# Mutations of a minibinder against a YopX protein

The binder, a helical protein of 66 residues, covers a surface of strands, loops and a short helical segment on a YopX protein from Fulvivirgaceae. This surface combines a small nonpolar patch of leucine and cysteine side chains with many charged residues, most of them basic.

Target sequence, possibly one domain of the protein: MDTNFYLPRKLLFKAWNKETKLLMRLDSMECIKGELVKKDHILLQFTGMYDKAGEELYEMDLVLRGTEKFVITWDGNPTAWTMMKIKDRTQQLPFTHALAKDVTRLCSYFESEKR

Starting binder sequence: SEEPTEDDMEIVEIIARVLRKIGPTLAELEQIVRIYFEDHGESDEEIQRIVRFSARYLRREYGYRF

Here is the predicted structure of the unmutated complex.
């Protein structure tokens, strides 16, 4: 196939079960008018990026960069994945493939708030 | 001397995964625990309890040498 400008992305998700408080790979869902939904779950999208050890990075993952902890979020302005400090949302920067190789995934934000 | 909770076990497994990626020193273990709880308002006593439990668990289950 000579359509080189189309680079398919992996469409992977995790699901946080709000009832059981467990994070698992998404195994089933409904699609309603193009929207993916799963009752009582929060769907978390694969960012397409991998941490320095090659682990997949998902929306709302906590990552370590040196001695600093950040959460990966989708920001509608400028429409990008970002790395943000939980207690100070003004401390954020674009989350890029280059930055991903300098971070280590810790866990999901939702897992960290279970306690 | 209280038994570990399910939350304690989950935290330790998270720490174990991070240490396999970063390195296995006691200083790094304590640092990771402190960073994990930095937004939770945990007391120093509770943080130290988790560090001590984590060190014992990791030594026993994963052979860490700290």
């Amino acid at each position: 196939m000579d359509t080189n400008f189309y680079l398919p992305r992996k469409l992977l998700f995790k699901a946080w079960n709000k009832e059981t408080k467990l994070l698992m790979r998404l195994d089933s869902m409904e699609c309603i008018k193009g929207e993916l939904v799963k009752k009582d779950h929060i769907l978390l999208q694969f960012t397409g990026m991998y941490d320095k050890a090659g682990e997949e990075l998902y929306e709302m993952d906590l990552v370590l960069r040196g001695t600093e902890k950040f959460v990966i979020t989708w920001d509608g302005n400028p429409t990008a994945w970002t790395m943000m400090k939980i207690k100070d949302r003004t401390q954020q920067l674009p989350f890029t493939h280059a930055l991903a190789k300098d971070v280590t995934r810790l866990c999901s934000y939702f897992e960290s708030e279970k306690r | 001397s209280e038994e570990p909770t399910e939350d304690d076990m989950e935290i330790v497994e998270i720490i174990a995964r991070v240490l396999r990626k970063i390195g296995p020193t006691l200083a790094e273990l304590e640092q990771i625990v402190r960073i994990y709880f930095e937004d939770h308002g945990e007391s120093d006593e509770e943080i130290q309890r988790i560090v001590r439990f984590s060190a014992r668990y990791l030594r026993r289950e994963y052979g860490y040498r700290f």

All structures and binding outcomes described here are computed predictions, not measurements. Each design is made from the best design so far and compared with it, and mutations are always in the binder.

## 1. Glu42Asp

Glu42Asp shortens a loop residue that grazes target Arg115. The predicted effect is neutral, and the starting design is retained. Asp42 forms a salt bridge with Arg115, while binder Tyr36 gains packing against target Cys107 and binder Ile22 leaves target Thr104. These changes may offset one another.

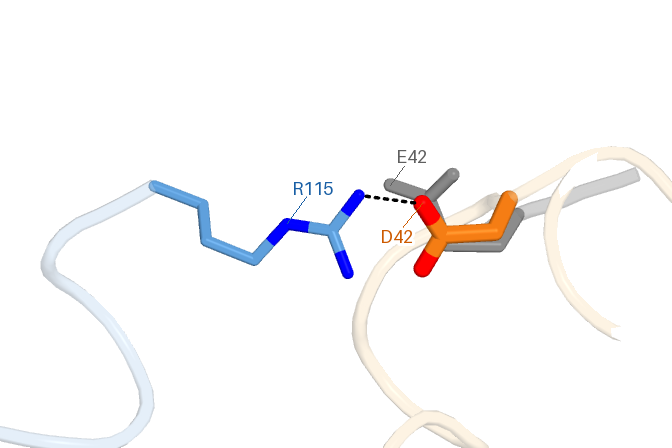
Glu42Asp beside target Arg115, with the old side chain in gray, the new one in orange and the target residue in blue. Only one of the repeated predictions is pictured each time, with dashes for its possible hydrogen bonds; the text counts only contacts that most of the models share.

## 2. Val18Leu and Asp39Glu

Val18Leu enlarges a helix 1 residue resting on target Leu106. Asp39Glu lengthens a loop residue that forms a salt bridge with target Lys69 and lies against Ile86 and Lys87. The result is a large predicted loss, with no reliable placement of the binder. Both mutations conserve chemistry, which suggests that extra length is unwelcome at one position or both.

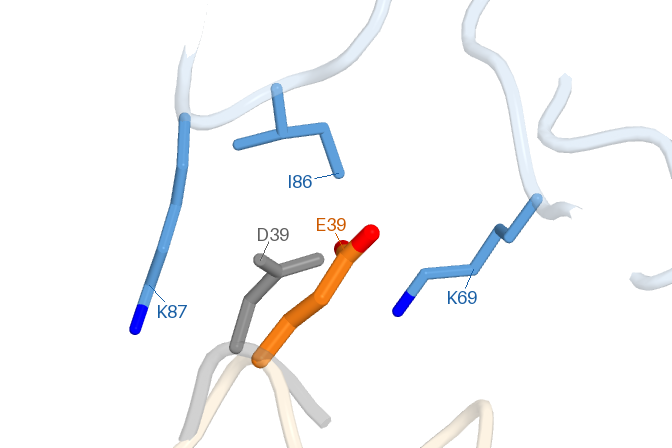
Asp39Glu, overlaid on the earlier pose, with target Lys69, Ile86 and Lys87.

## 3. Tyr36Leu, Glu38Lys and Asp39Leu

All three original residues touch target Lys69: Tyr36 through a backbone hydrogen bond, Glu38 through packing and Asp39 through its salt bridge. Tyr36 also meets target Ser112. This design is far inferior by the score, and its binding mode is uncertain. Removing two acids and adding a lysine plausibly works against this basic region.

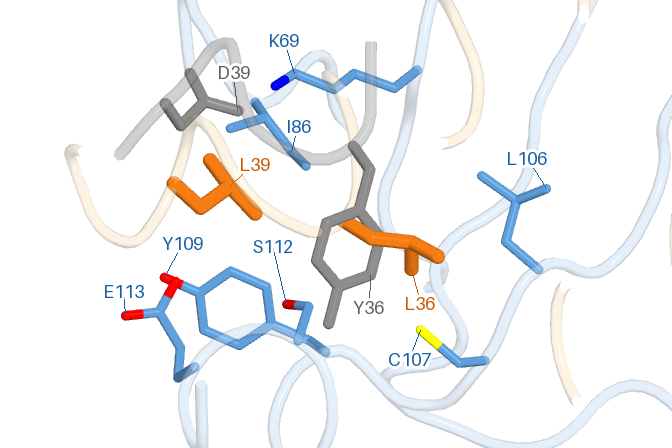
Asp39Leu and Tyr36Leu near target Lys69, Ile86, Leu106 and Ser112.

## 4. Asp8Glu

Asp8Glu adds a methylene group to a helix 1 residue that has no consistent target contact. The predicted effect is strongly negative. No dependable complex emerges, and the original contacts do not explain why.

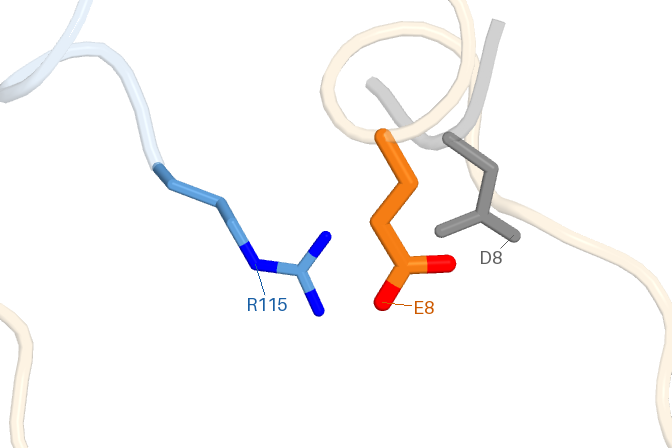
Asp8Glu, overlaid on the earlier pose, with target Arg115.

## 5. Asp39Trp and His40Arg

Asp39Trp replaces the acid paired with target Lys69, and His40Arg replaces a loop residue hydrogen-bonded to target Glu113. The design is a much poorer predicted binder and cannot be placed with confidence. The missing negative charge, or two bulky neighbors in one loop, could be responsible.

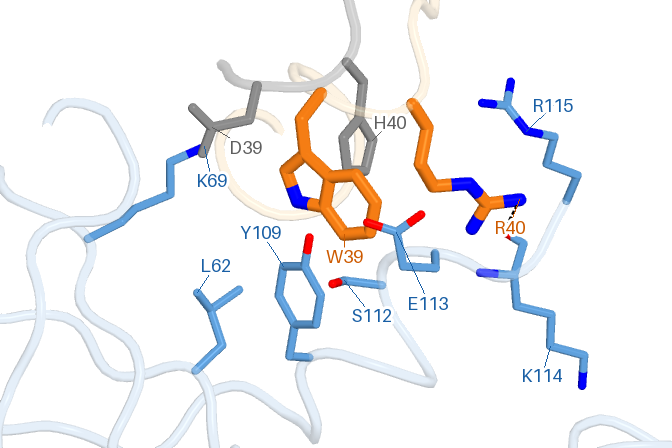
Asp39Trp and His40Arg near target Lys69, Ser112 and Glu113.

## 6. Glu38Ile

Glu38Ile puts a branched nonpolar side chain where helix 2 leans on target Lys69. The design is about level by the score and is not kept. Ile38 only brushes Lys69, and binder Ile35 loses its backbone hydrogen bond to that residue. The acid at position 38 thus appears dispensable in this setting.

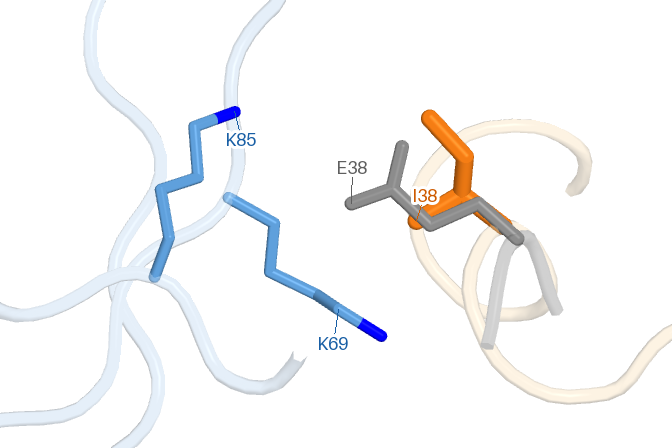
Glu38Ile with target Lys69 and Lys85.

## 7. Ile14Phe and Ile32Leu

Ile14Phe alters a helix 1 residue packed against target Cys107, and Ile32Leu a helix 2 residue in light contact with target Leu64. A large predicted loss follows, leaving the interface undefined. The nonpolar patch may lack room for a ring at position 14, although neither mutation is tested alone.

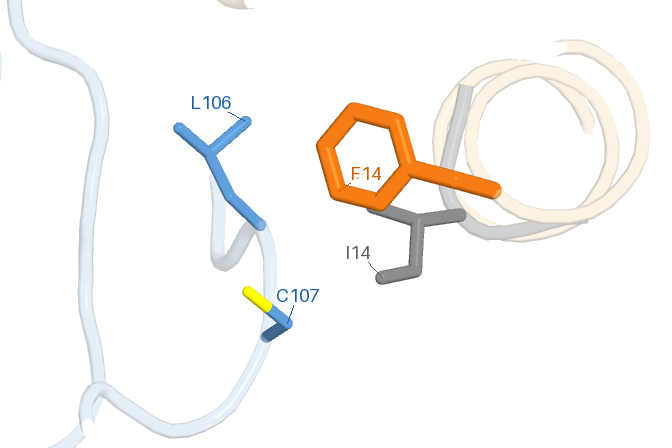
Ile14Phe with target Leu106 and Cys107.

## 8. Val18Met, Phe37Leu and Asp39Glu

Binder Val18 sits against target Leu106, Phe37 skims target Arg115, and Asp39 pairs with target Lys69. Mutating them gives a design far inferior by the score, with no settled orientation on the target. It shares Asp39Glu and a larger residue 18 with design 2, so either feature could underlie both results.

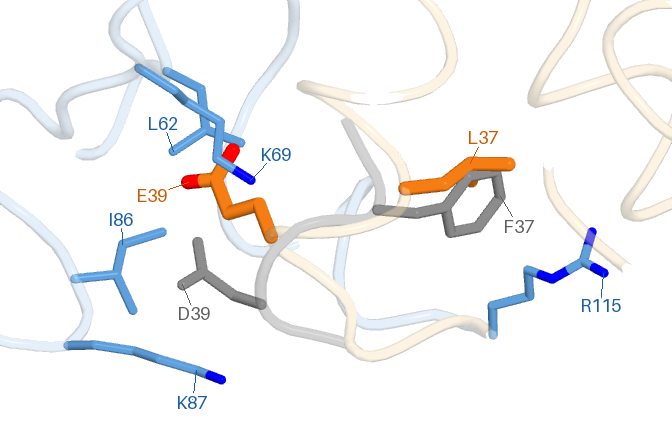
Asp39Glu and Phe37Leu, overlaid on the earlier pose, near target Lys69, Ile86, Lys87 and Arg115.

## 9. Asp8Gly, Ile11Leu and Tyr36Glu

Binder Asp8 has no regular partner, Ile11 lightly touches target Arg115, and Tyr36 contacts target Lys69 and Ser112. The predicted effect of replacing them is strongly negative, and no trustworthy pose results. Glycine may destabilize helix 1, while Glu36 would put a charge beside the nonpolar patch.

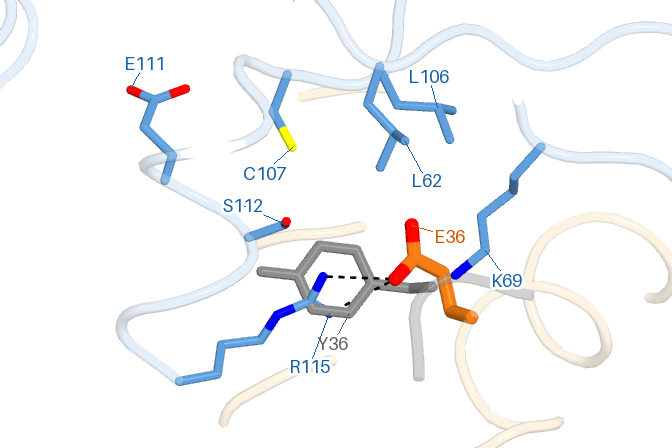
Tyr36Glu near target Lys69, Leu106, Cys107 and Ser112.

## 10. Tyr36Glu and Phe37Tyr

Tyr36Glu removes the ring lying against target Ser112, and Phe37Tyr adds a hydroxyl to the ring grazing target Arg115. This is a much poorer predicted binder, whose contacts cannot be assigned. The recurrence of Tyr36Glu points to a cost for exchanging that ring for an acid, without proving it.

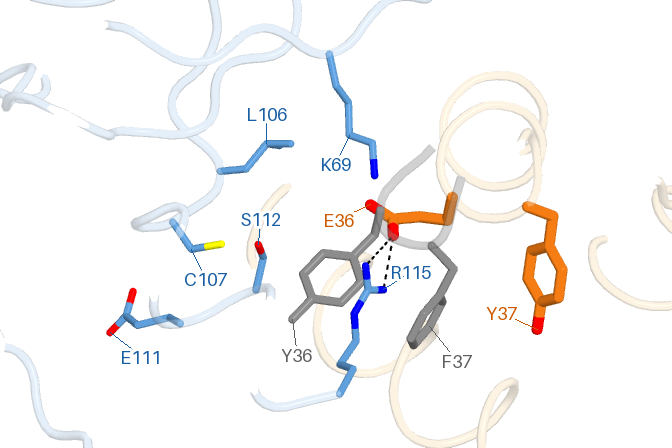
Tyr36Glu and Phe37Tyr near target Leu106, Cys107, Ser112 and Arg115.

## 11. Ile14Leu and Ile32Glu

Ile14Leu reshapes the side chain on target Cys107, and Ile32Glu charges a position at the edge of target Leu64. The predicted loss is large, and the binder's position is unresolved. A carboxylate is probably costly next to a leucine, though altered branching at position 14 may also matter. The starting design remains the best so far.

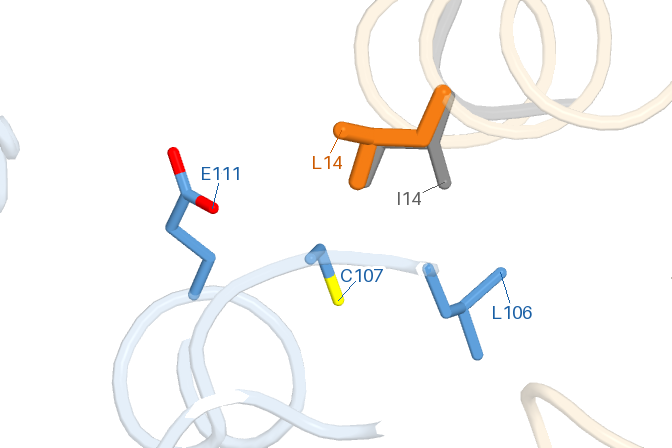
Ile14Leu, overlaid on the earlier pose, with target Leu106, Cys107 and Glu111.

## 12. Ile22Glu and Tyr36Phe

Ile22Glu replaces a helix 1 residue resting on target Thr104. Tyr36Phe removes the hydroxyl from the residue contacting target Lys69 and Ser112. The design is superior by the score, and both mutations are carried forward.

Phe36 keeps the backbone hydrogen bond to Lys69 and now lies against target Leu106 and Cys107, whereas Glu22 finds no steady partner. Binder Val18 shifts from Leu106 to target Leu64 and Thr104, binder Arg17 bonds to the backbone of target Arg105, and binder Lys21 loses target Asp51 and Ala53. A less polar ring plausibly suits the nonpolar patch, but the two mutations' effects cannot be separated.

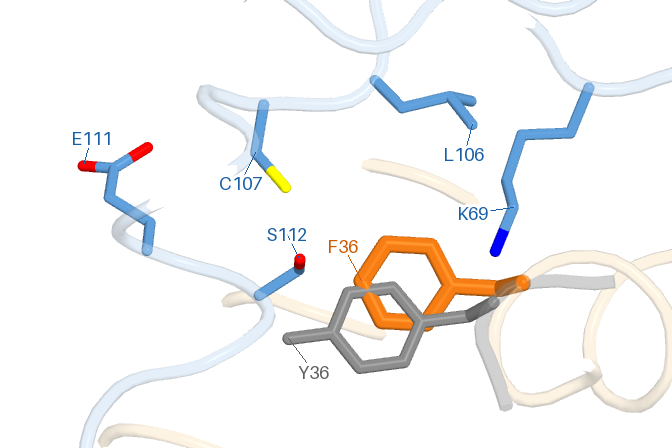
Tyr36Phe near target Lys69, Leu106, Cys107 and Ser112.

## 13. Asp7His, Phe36Glu and Asp39Gln

Binder Asp7 just reaches target Lys114, Phe36 covers target Leu106 and Cys107, and Asp39 holds its salt bridge to target Lys69. The predicted effect of the three mutations is strongly negative, with no credible arrangement of the complex. Losing aromatic packing and a charge pair together is a likely cause.

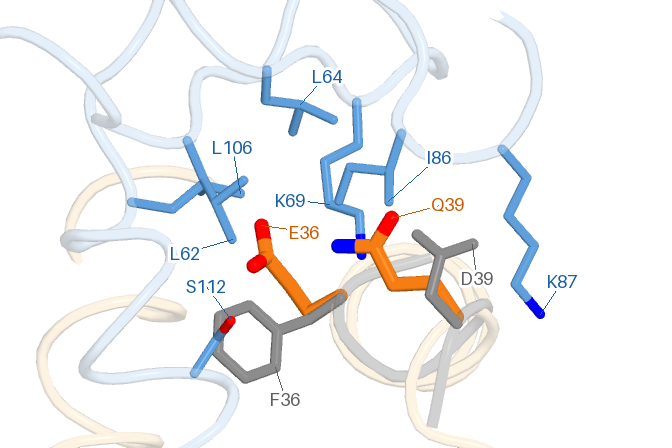
Phe36Glu and Asp39Gln, overlaid on the earlier pose, near target Lys69, Ile86, Lys87 and Leu106.

## 14. Val18Ala

Val18Ala trims the side chain pressed against target Leu64 and Thr104. It brings a predicted gain, making this the best design so far. Ala18 touches those residues and Leu106 only lightly. Binder Phe36 adds contact with target Ser112, binder Arg17 loses its bond to the backbone of target Arg105, and binder Arg49 approaches the like-charged target Arg115.

A small residue here may let the helices settle more comfortably on the target. That reading also fits the losses in the designs carrying leucine or methionine at this position.

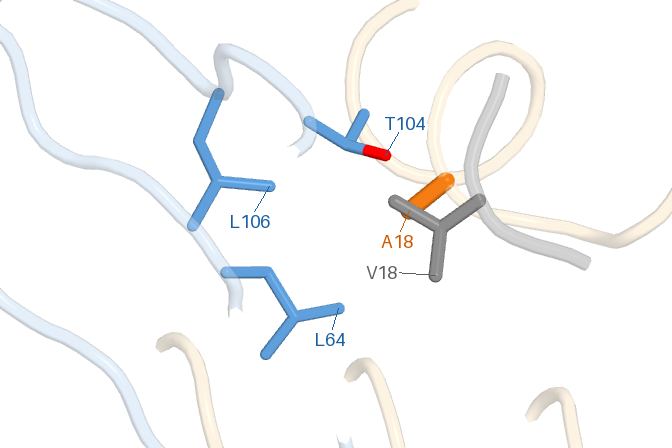
Val18Ala with target Leu64, Thr104 and Leu106.

## 15. Arg17Asn and Ile50Met

Arg17Asn replaces a residue that hydrogen-bonds to the backbone of target Leu106 but lies near the positive target Arg105. Ile50Met alters a helix 3 residue grazing target Arg115. There is essentially no predicted change, and neither mutation is kept.

Asn17 bonds to target Glu55, and Met50 has no lasting contact. Binder Lys21 gains salt bridges to target Asp51 and Glu55 and packing on Ala53, while binder Phe36 leaves target Cys107. The gains may simply balance the losses.

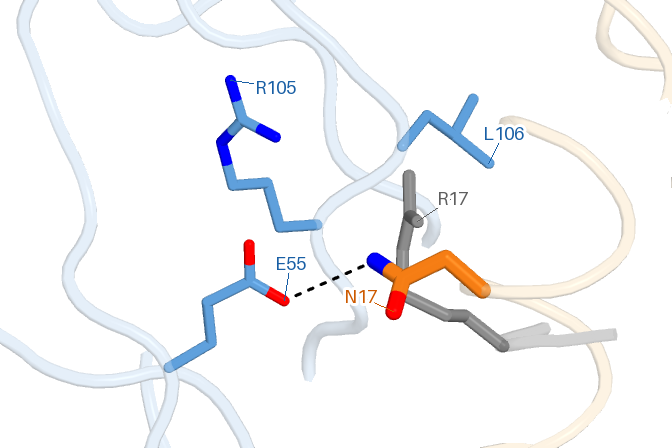
Arg17Asn with target Glu55, Arg105 and Leu106.

## 16. Arg17Trp and Glu38Gln

Arg17Trp puts a large ring in place of the arginine bonded to target Leu106. Glu38Gln neutralizes a residue that rests on target Lys69 and now pairs with target Lys85. The design is far inferior by the score and lacks a reliable pose. Since Asn17 and Ile38 are tolerated in earlier designs, tryptophan's bulk is a plausible cause, though the lost salt bridge may contribute.

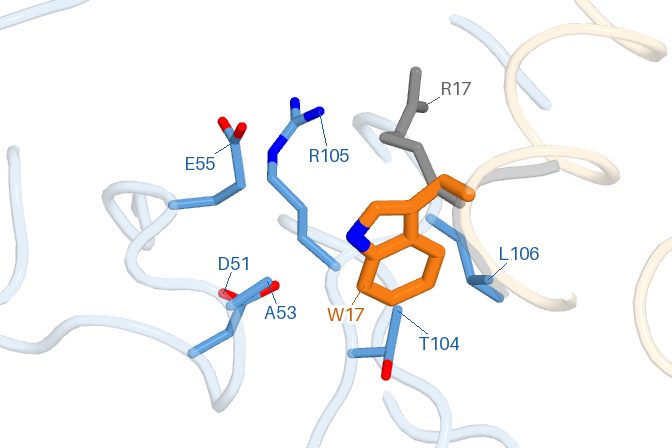
Arg17Trp, overlaid on the earlier pose, near target Glu55, Arg105 and Leu106.

## 17. Leu19Ala, Glu28Ile and Val33Ala

Leu19 in helix 1 and Glu28 and Val33 in helix 2 make no consistent contact with the target. Mutating them gives a large predicted gain, and all three mutations are carried forward.

The new residues also stay off the interface. Binder Lys21 gains salt bridges to target Asp51 and Glu55 and packs against Ala53, while binder Phe36 and Phe37 lose their packing on target Cys107 and Arg115, respectively. Design 15 gains the same Lys21 contacts without benefit, so these alone do not explain the result. The mutations may instead adjust how the binder's helices fit together, and their individual shares are unknown.

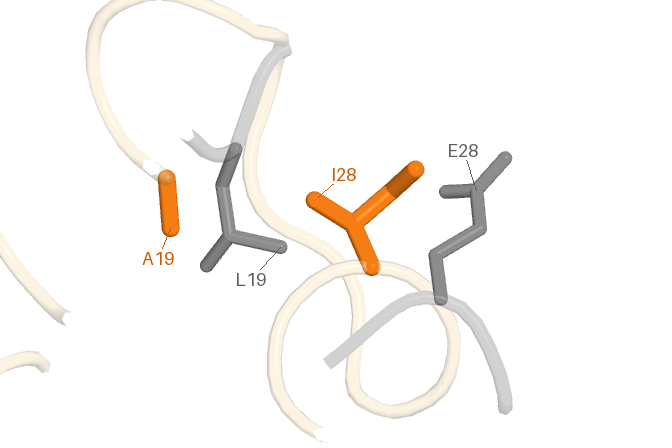
Leu19Ala and Glu28Ile, with no target residue close enough to be drawn.

## 18. Ala18Val and His40Lys

Ala18Val enlarges the residue skimming target Thr104, Arg105 and Leu106. His40Lys replaces a residue hydrogen-bonded to target Glu113 and the backbone of Ser112. This design is a poorer predicted binder and is set aside.

Lys40 keeps the Ser112 contacts and forms a salt bridge with Glu113. Binder Val18 and Phe36 both pack against Leu106, but binder Ile32 and Asp39 lose target Leu64 and Ile86, respectively. In line with design 14, valine may prop the binder away from nearby contacts, although a cost from Lys40 cannot be excluded.

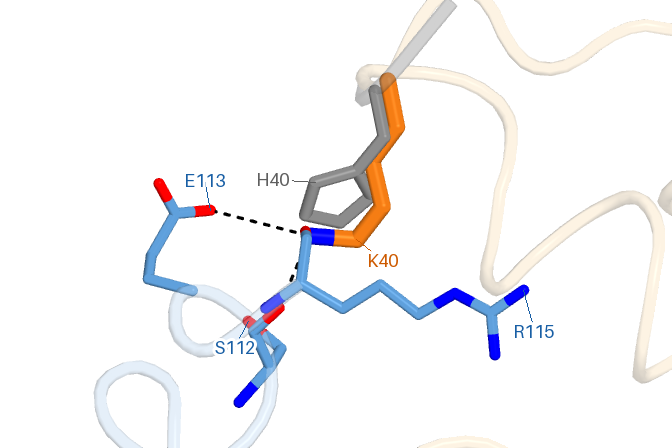
His40Lys with target Ser112, Glu113 and Arg115.

## 19. Ile50Val

Ile50Val shortens the helix 3 residue in marginal contact with target Arg115. The predicted effect is neutral, and the mutation is not kept. Val50 has no steady target contact, like Met50 before it, suggesting that this position contributes little to the interface.

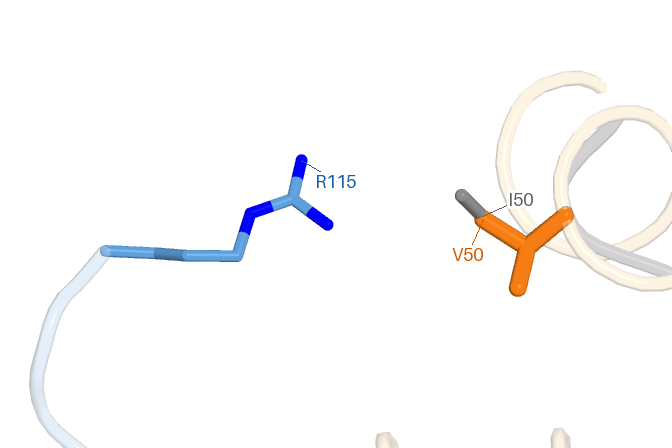
Ile50Val with target Arg115.

## The final design and what the target favors

Design 17 is the best overall and a far better predicted binder than the starting design, with a confidently modelled interface. It carries Val18Ala, Leu19Ala, Ile22Glu, Glu28Ile, Val33Ala and Tyr36Phe.

Final binder sequence: SEEPTEDDMEIVEIIARAARKEGPTLAILEQIARIFFEDHGESDEEIQRIVRFSARYLRREYGYRF

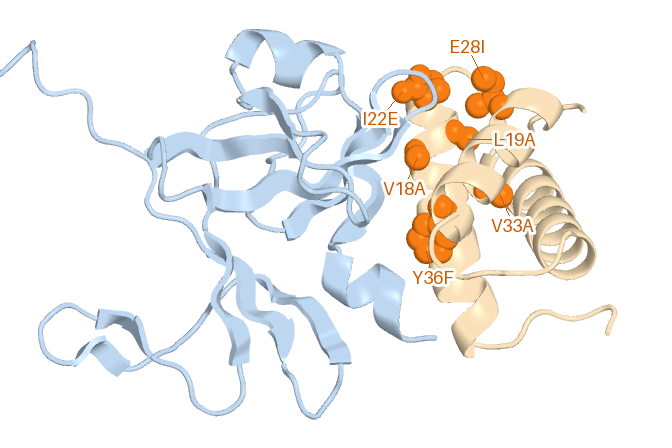
The final complex, with the target in pale blue, the binder in pale orange and side chains that differ from the start as orange spheres.

The predictions favor a nonpolar center, with binder Ile14 on target Leu106 and Cys107, binder Ile32 and Ile35 on target Leu64, and an aromatic residue 36 against target Ser112. Beside these, position 18 does best with alanine, the only gain traced to a single mutation. Away from the interface, Ala19, Ile28 and Ala33 are favored as a set.

Around the center, the predictions favor complementary polar groups. Binder Asp39 pairs with target Lys69, Lys21 with target Asp51 and Glu55, and His40 bonds to target Ser112 and Glu113. In the final model, further binder acids meet the basic rim: Glu10 at target Lys114, Glu22 at target Lys52, and Asp8 and Glu46 at target Arg115. Binder positions 38, 42 and 50 tolerate some change.

The predictions disfavor glutamate at binder position 8, even as a lone mutation. On weaker evidence from combined mutations, they also argue against replacing Asp39 or Ile14, removing the ring at 36, placing an acid at 32, and introducing tryptophan at 17 or a long side chain at 18.